# Design review: a helical minibinder for a DUF1795 domain-containing protein

## The starting interface

The starting design was a 73-residue minibinder lying across the β-sheet of its target, a DUF1795 domain-containing protein. All structures and outcomes here came from computational prediction, and none was measured.

Target sequence: MVRFLLSLVPVLFCSTLLQAQAWQQFGVRQFGFTFDVPPGFVLAQRSDQGAAFQGENDAFLAVWGARLGNASFPAEIEHRMIEDEKVGWKLTYRRVTPRWASYSGIRNGQIRYVRAIAICNDRAALFTINYSRSEKVPYDPVVVRMVRSLKVEGC

Starting design: MDEEEEEMREVALRALKQHGFGKRERRRLARRIARKMYREYKENPEDYGSIMEFWFAFLQYLQEFIKEEKKKQ

This is the structural model for those sequences.
Amino acid sequence: MVRFLLSLVPVLFCSTLLQAQAWQQFGVRQFGFTFDVPPGFVLAQRSDQGAAFQGENDAFLAVWGARLGNASFPAEIEHRMIEDEKVGWKLTYRRVTPRWASYSGIRNGQIRYVRAIAICNDRAALFTINYSRSEKVPYDPVVVRMVRSLKVEGC
Amino acid sequence: MDEEEEEMREVALRALKQHGFGKRERRRLARRIARKMYREYKENPEDYGSIMEFWFAFLQYLQEFIKEEKKKQ
């Protein structure tokens, strides 16, 4: 009978609040990839192409799929690096391969970290996360986990 | 009002509140920010590649706007 169940409801709600502070997985079905979102990032916008999140202390995260058109995957990433340099990012790290790339840079006390992976031969999944340079140390493991979490689910 | 512009306004309100802007001021600023950026998108959609790349540009603009606005206080 239901008489005892009402006294347990508050306990269950407390448990769900603890889960809300964990990493959460999201998917982008149109492009066939998934990624993990760190705690403290709140969804700002979601579409069939990706999602954008606001973090604490002026941090933000955007994750999306892109079509490559006639560009190769490495050429697309090199173009993005050039565009970031044009607007003042000083790139301090870059690695570009045929199937994945990462780069990061500094501008006005902020770090931008970009990770991309190829999807088949015609698309890419990307994330860009911006955070304060003063928070680099706590963000290093966050970025490592996000890089590992960005996965293609098929071709 | 367009749903996309309204979503942008709500994001701007949240950020302005987190930075300590008062209720009347943040409502005014959020509307201005969202209207400006949504107009930019509508008039130049090909500059962004996709709606999500536009949202990335919007979040960058919002952060910079708040920085500049706080200097006036």

Helix 3 supplied most of the interface. Its Met52, Trp55, Phe56 and Leu59 covered a surface that included the target's Ala44, Phe60, Ala62 and Trp64, while its Glu53 and Glu64 formed salt bridges with the target's Arg80 and Arg107, respectively. Helix 1 added hydrogen bonds to the target's Gln45, Gln54 and Asp58. Each design was made from the best one so far, called the template, and compared with it.

## Helix 3 along the sheet

The first design changed Met52 to Ile, and predicted affinity rose sharply. Both side chains touched the target's Gly50, Ala51 and Trp64, but Ile traded the target's Gln49 and Ala52 for Gln45, Arg46 and Ser47. A compact, β-branched side chain probably fitted these strands better, outweighing hydrogen bonds lost by the binder's Arg14 and Gln60. This design became the template.

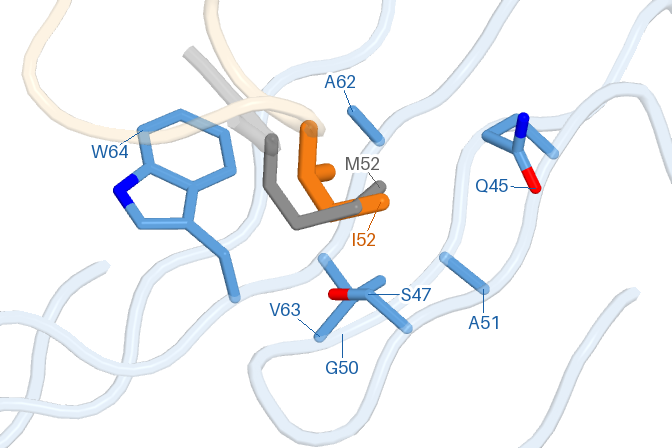
Met52 to Ile, with the old side chain gray, the new one orange and target residues, including Gln45, Ser47 and Trp64, blue. In every panel, a dashed line is a polar contact in that particular model; some don't hold up in repeat predictions, and the text doesn't count them.

Next came Leu59 to Phe, which left predicted binding about the same. The ring kept the target's Gln54 and Phe60 and also reached Phe53, but the binder's Ile52 lost some packing and Glu7 lost a hydrogen bond. The gains and losses may have cancelled, and Leu59 stayed.

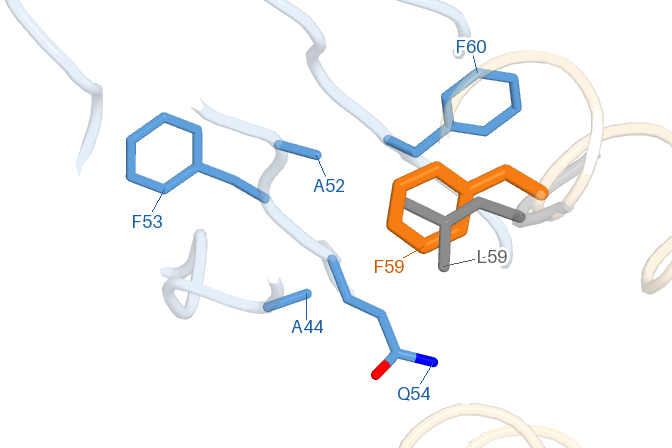
Leu59 to Phe beside the target's Phe53, Gln54 and Phe60.

The predicted effect of Lys67 to Gly was neither stronger nor weaker binding. Lys had hydrogen-bonded to the backbone of the target's Asn108, whereas Gly made no lasting contact. That peripheral bond seemed to contribute little, and the template was unchanged.

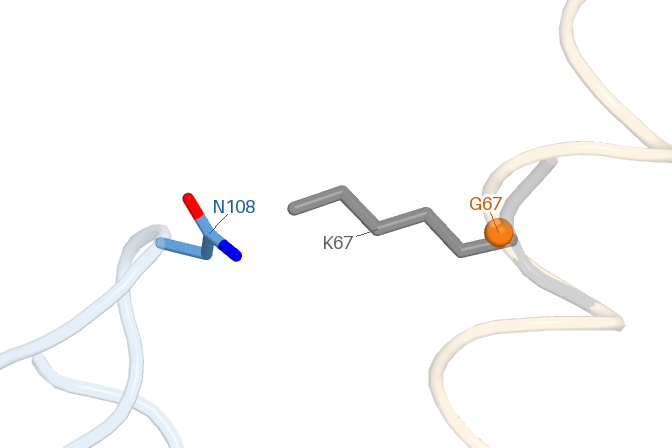
Lys67 to Gly near the target's Asn108.

For Gln60 to Val, the computed verdict was a large loss. Gln had rested on the target's Phe60 and hydrogen-bonded to Arg112; Val only grazed them, and the binder's Phe56 also lost touch with that arginine. Val probably lacked the reach and polarity this site called for, so Gln60 stayed.

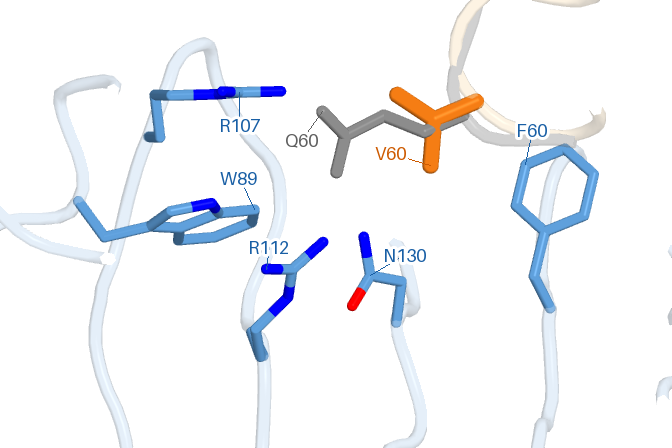
Gln60 to Val among the target's Phe60, Arg107, Arg112 and Asn130.

With Leu59 to Asn, predicted affinity roughly matched the template's. Asn still lay against the target's Phe60 but released Gln54, which picked up hydrogen bonds from the binder's Arg14 and the backbone of Val11. Helix 1 may have compensated for the lost packing. The mutation was not kept.

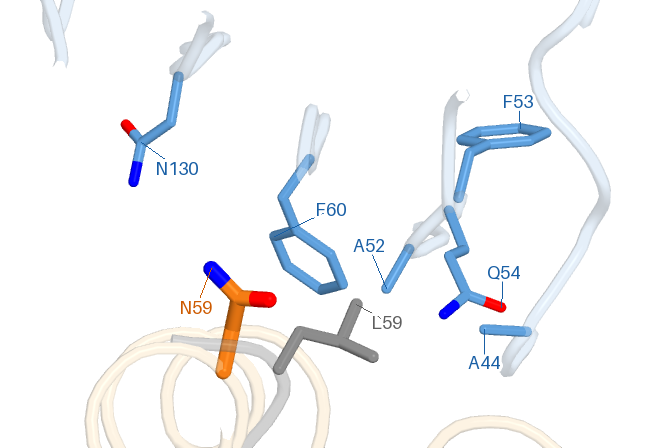
Leu59 to Asn beside the target's Gln54 and Phe60.

Then came Ile52 to Leu, which badly hurt predicted binding. Ile had nestled between the target's Gln45, Gly50 and Trp64, but the Leu design could not be placed reliably, leaving no new contacts to interpret. Because the two residues are isomers, shape probably mattered more than hydrophobicity alone. Ile52 remained.

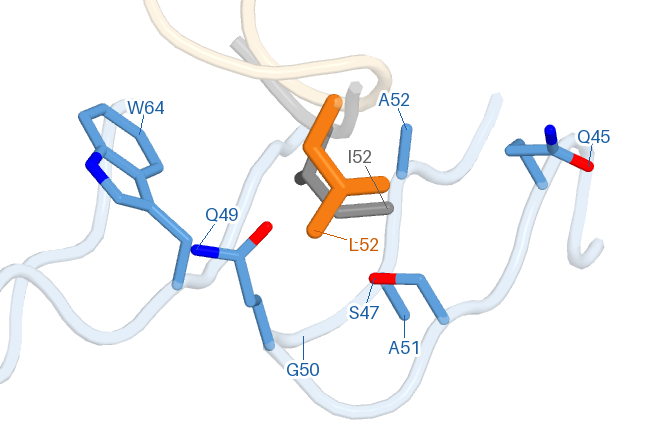
Ile52 to Leu near the target's Gln45, Gly50, Ala51 and Trp64.

## The C-terminal part of helix 3

The expected effect of Glu64 to Lys was much weaker binding. The salt bridge to the target's Arg107 disappeared, Lys found no stable partner, and the binder's Leu59 came off the target's Gln54. A positive charge facing arginine was plausibly repulsive, and the template kept Glu64.

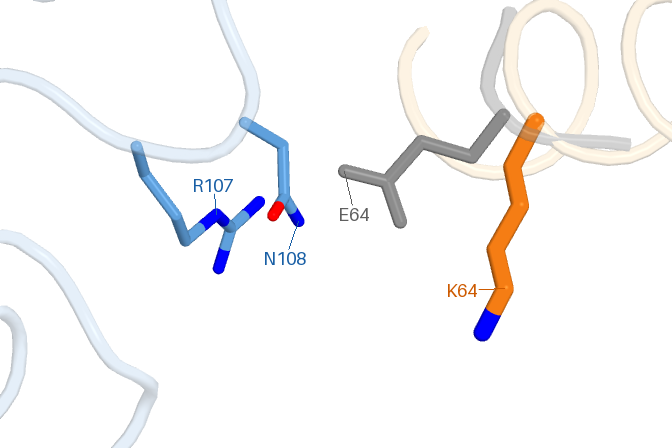
Glu64 to Lys near the target's Arg107 and Asn108.

Leu62 to Phe was judged a large predicted loss and set aside. Leu had only brushed the target's Gln54, and Phe held no contact at all, while the binder's Leu59 again left that glutamine. These small changes did not explain so large a drop; the ring may have disturbed the binder's own packing.

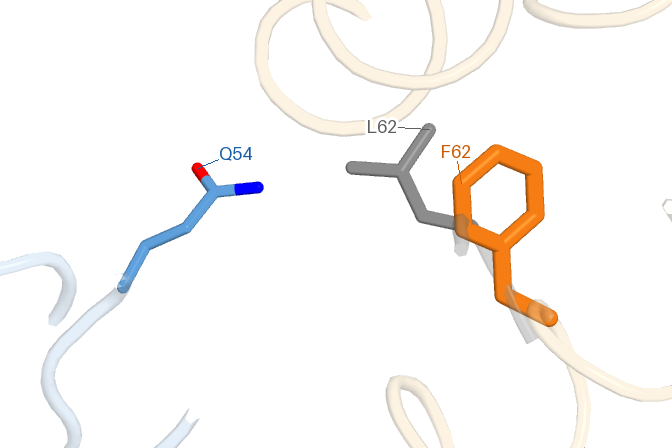
Leu62 to Phe near the target's Gln54.

Changing Gln63 to Val raised predicted affinity above the template's. In the template, Gln had packed only against the target's Asp58; Val kept that contact and added Phe60. A small nonpolar side chain seemed to suit the aromatic ring, and this design became the template.

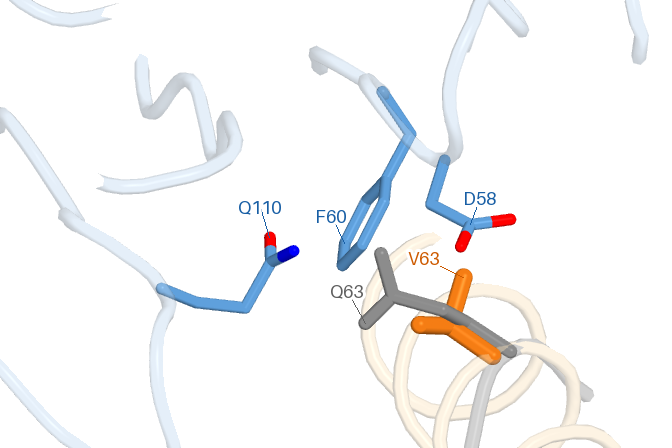
Gln63 to Val beside the target's Asp58, Phe60 and Gln110.

## Around the target's Phe60 and Trp64

The next mutation, Phe56 to Leu, helped predicted binding. Leu retained the target's Phe60, Ala62 and Thr128, gave up Leu61 and Arg112, and reached Trp64. The binder's Val11 also gained contact with the target's Ala44 and Gln54, suggesting that the smaller side chain let both helices settle better. Leu56 was carried forward.

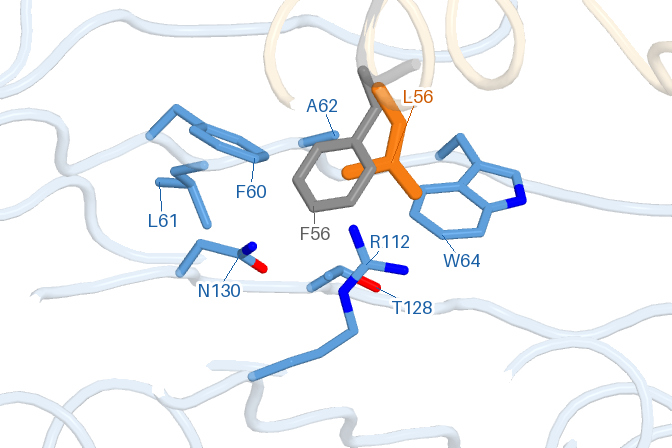
Phe56 to Leu among the target's Phe60, Ala62, Trp64 and Thr128.

The modelled effect of Leu59 to Arg was far weaker binding. Arg stayed against the target's Phe60 and added a hydrogen bond to Gln54. However, the binder's Glu4 and Glu7 lost their bonds to the target's Gln45, and the binder's Val11 left the target's Ala44. Since Phe and Asn had been tolerated here, the long, charged side chain may have dislodged helix 1. Leu59 stayed.

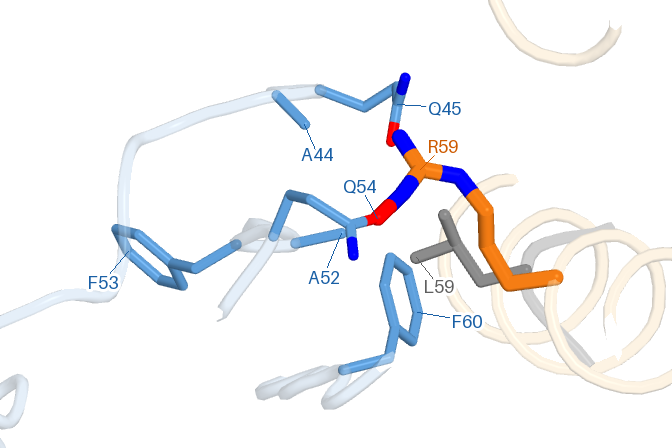
Leu59 to Arg near the target's Ala44, Gln45, Gln54 and Phe60.

For Glu53 to Gln, the computed verdict was neutral. Packing against the target's Trp64 persisted, and the salt bridge to Arg80 became a hydrogen bond. A polar partner of similar size apparently sufficed for this arginine. The template retained Glu53.

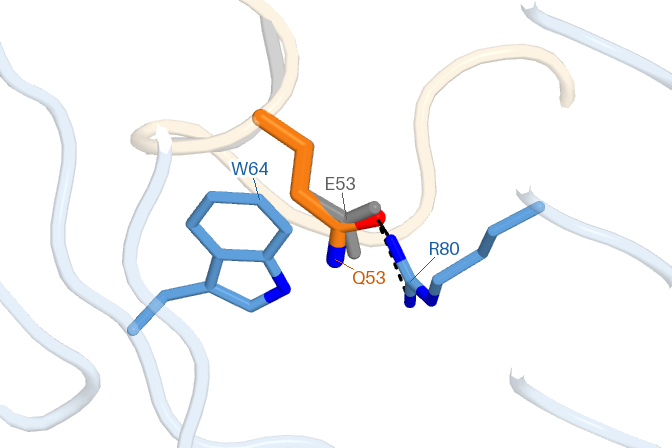
Glu53 to Gln beside the target's Trp64 and Arg80.

With Gln60 to Asn, predicted affinity stayed level with the template's. Asn still met the target's Phe60 and hydrogen-bonded to Arg107 in place of Arg112 and Asn130. Read alongside the Val design, this suggested that a hydrogen-bonding amide mattered more than its exact partner. Gln60 was kept.

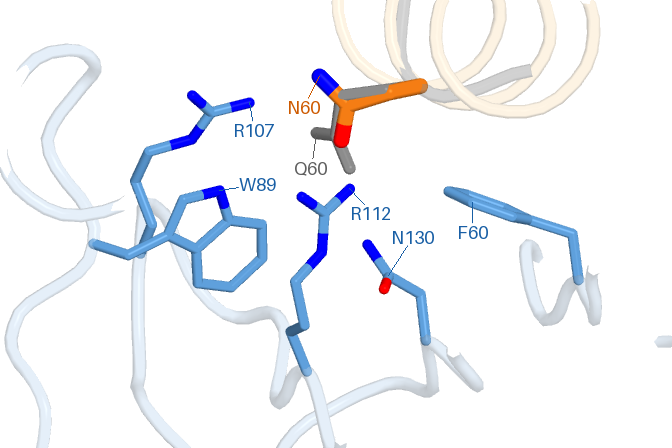
Gln60 to Asn among the target's Phe60, Arg107, Arg112 and Asn130.

Ile52 to Lys followed, and it severely hurt predicted binding. No dependable bound arrangement emerged, so contacts could not explain the result. A charged side chain was probably ill suited to the space Ile had filled between the target's Arg46, Ala51 and Trp64, and the mutation was dropped.

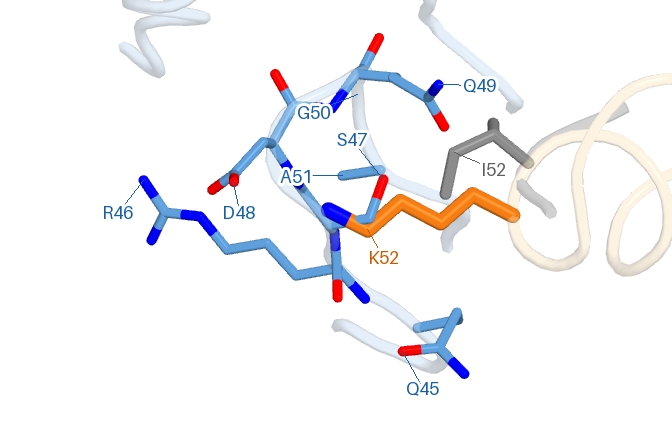
Ile52 to Lys, laid onto the template's pose, near the target's Gln45, Arg46, Gly50 and Ala51.

## The rim of the interface

Glu4 to Gln was expected to make binding neither stronger nor weaker. Both side chains hydrogen-bonded to the target's Gln45, an interaction that needs no charge. The template kept Glu4.

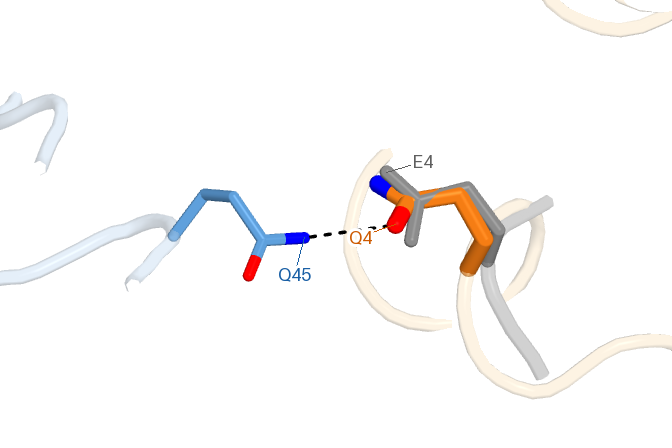
Glu4 to Gln beside the target's Gln45.

The predicted verdict on Lys67 to Met was neutral. Lys had leaned on the target's Asn108 and bonded to its backbone, while Met scarcely reached it. As with Gly, the contact appeared dispensable, and the template did not change.

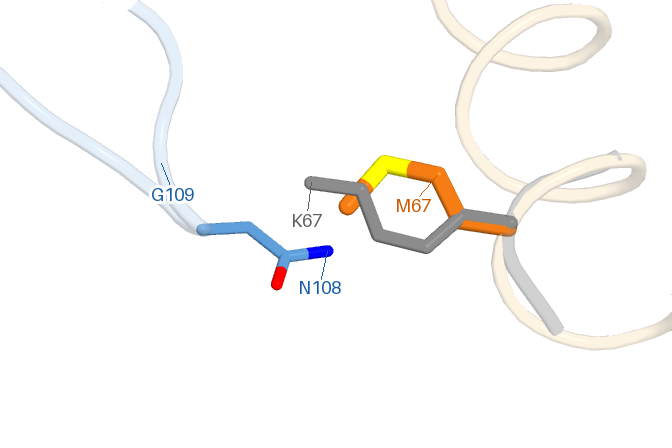
Lys67 to Met near the target's Asn108 and Gly109.

## The whole interface

The best design combined Met52 to Ile, Gln63 to Val and Phe56 to Leu. Its interface was confidently modelled, and its predicted binding was far better than the starting design's.

Final design: MDEEEEEMREVALRALKQHGFGKRERRRLARRIARKMYREYKENPEDYGSIIEFWLAFLQYLVEFIKEEKKKQ

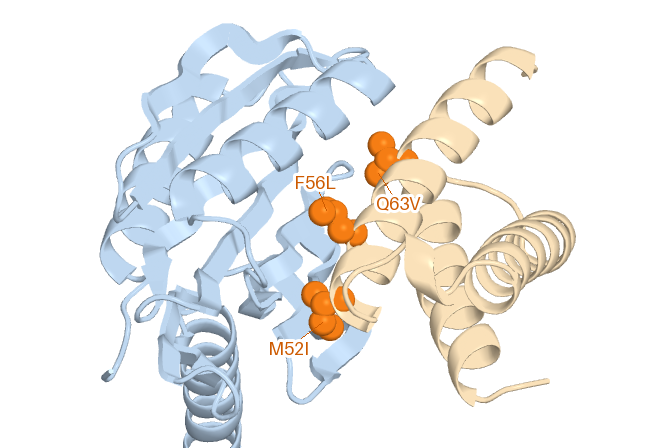
The final complex, with the target pale blue, the binder pale orange and the side chains that differ from the start as orange spheres.

The predictions favored compact nonpolar side chains along helix 3: Ile at binder position 52 beside the target's Trp64, Leu at 56 over the target's Phe60 and Ala62, and Val at 63 against that same Phe60. They also favored an amide at binder position 60 and a negative charge at 64, facing the target's Arg107. Binder positions 4 and 53 accepted Gln, 59 accepted Phe or Asn, and 67 accepted Gly or Met. The binder substitutions to avoid, by these predictions, were Leu or Lys at 52, Arg at 59, Val at 60, Phe at 62 and Lys at 64.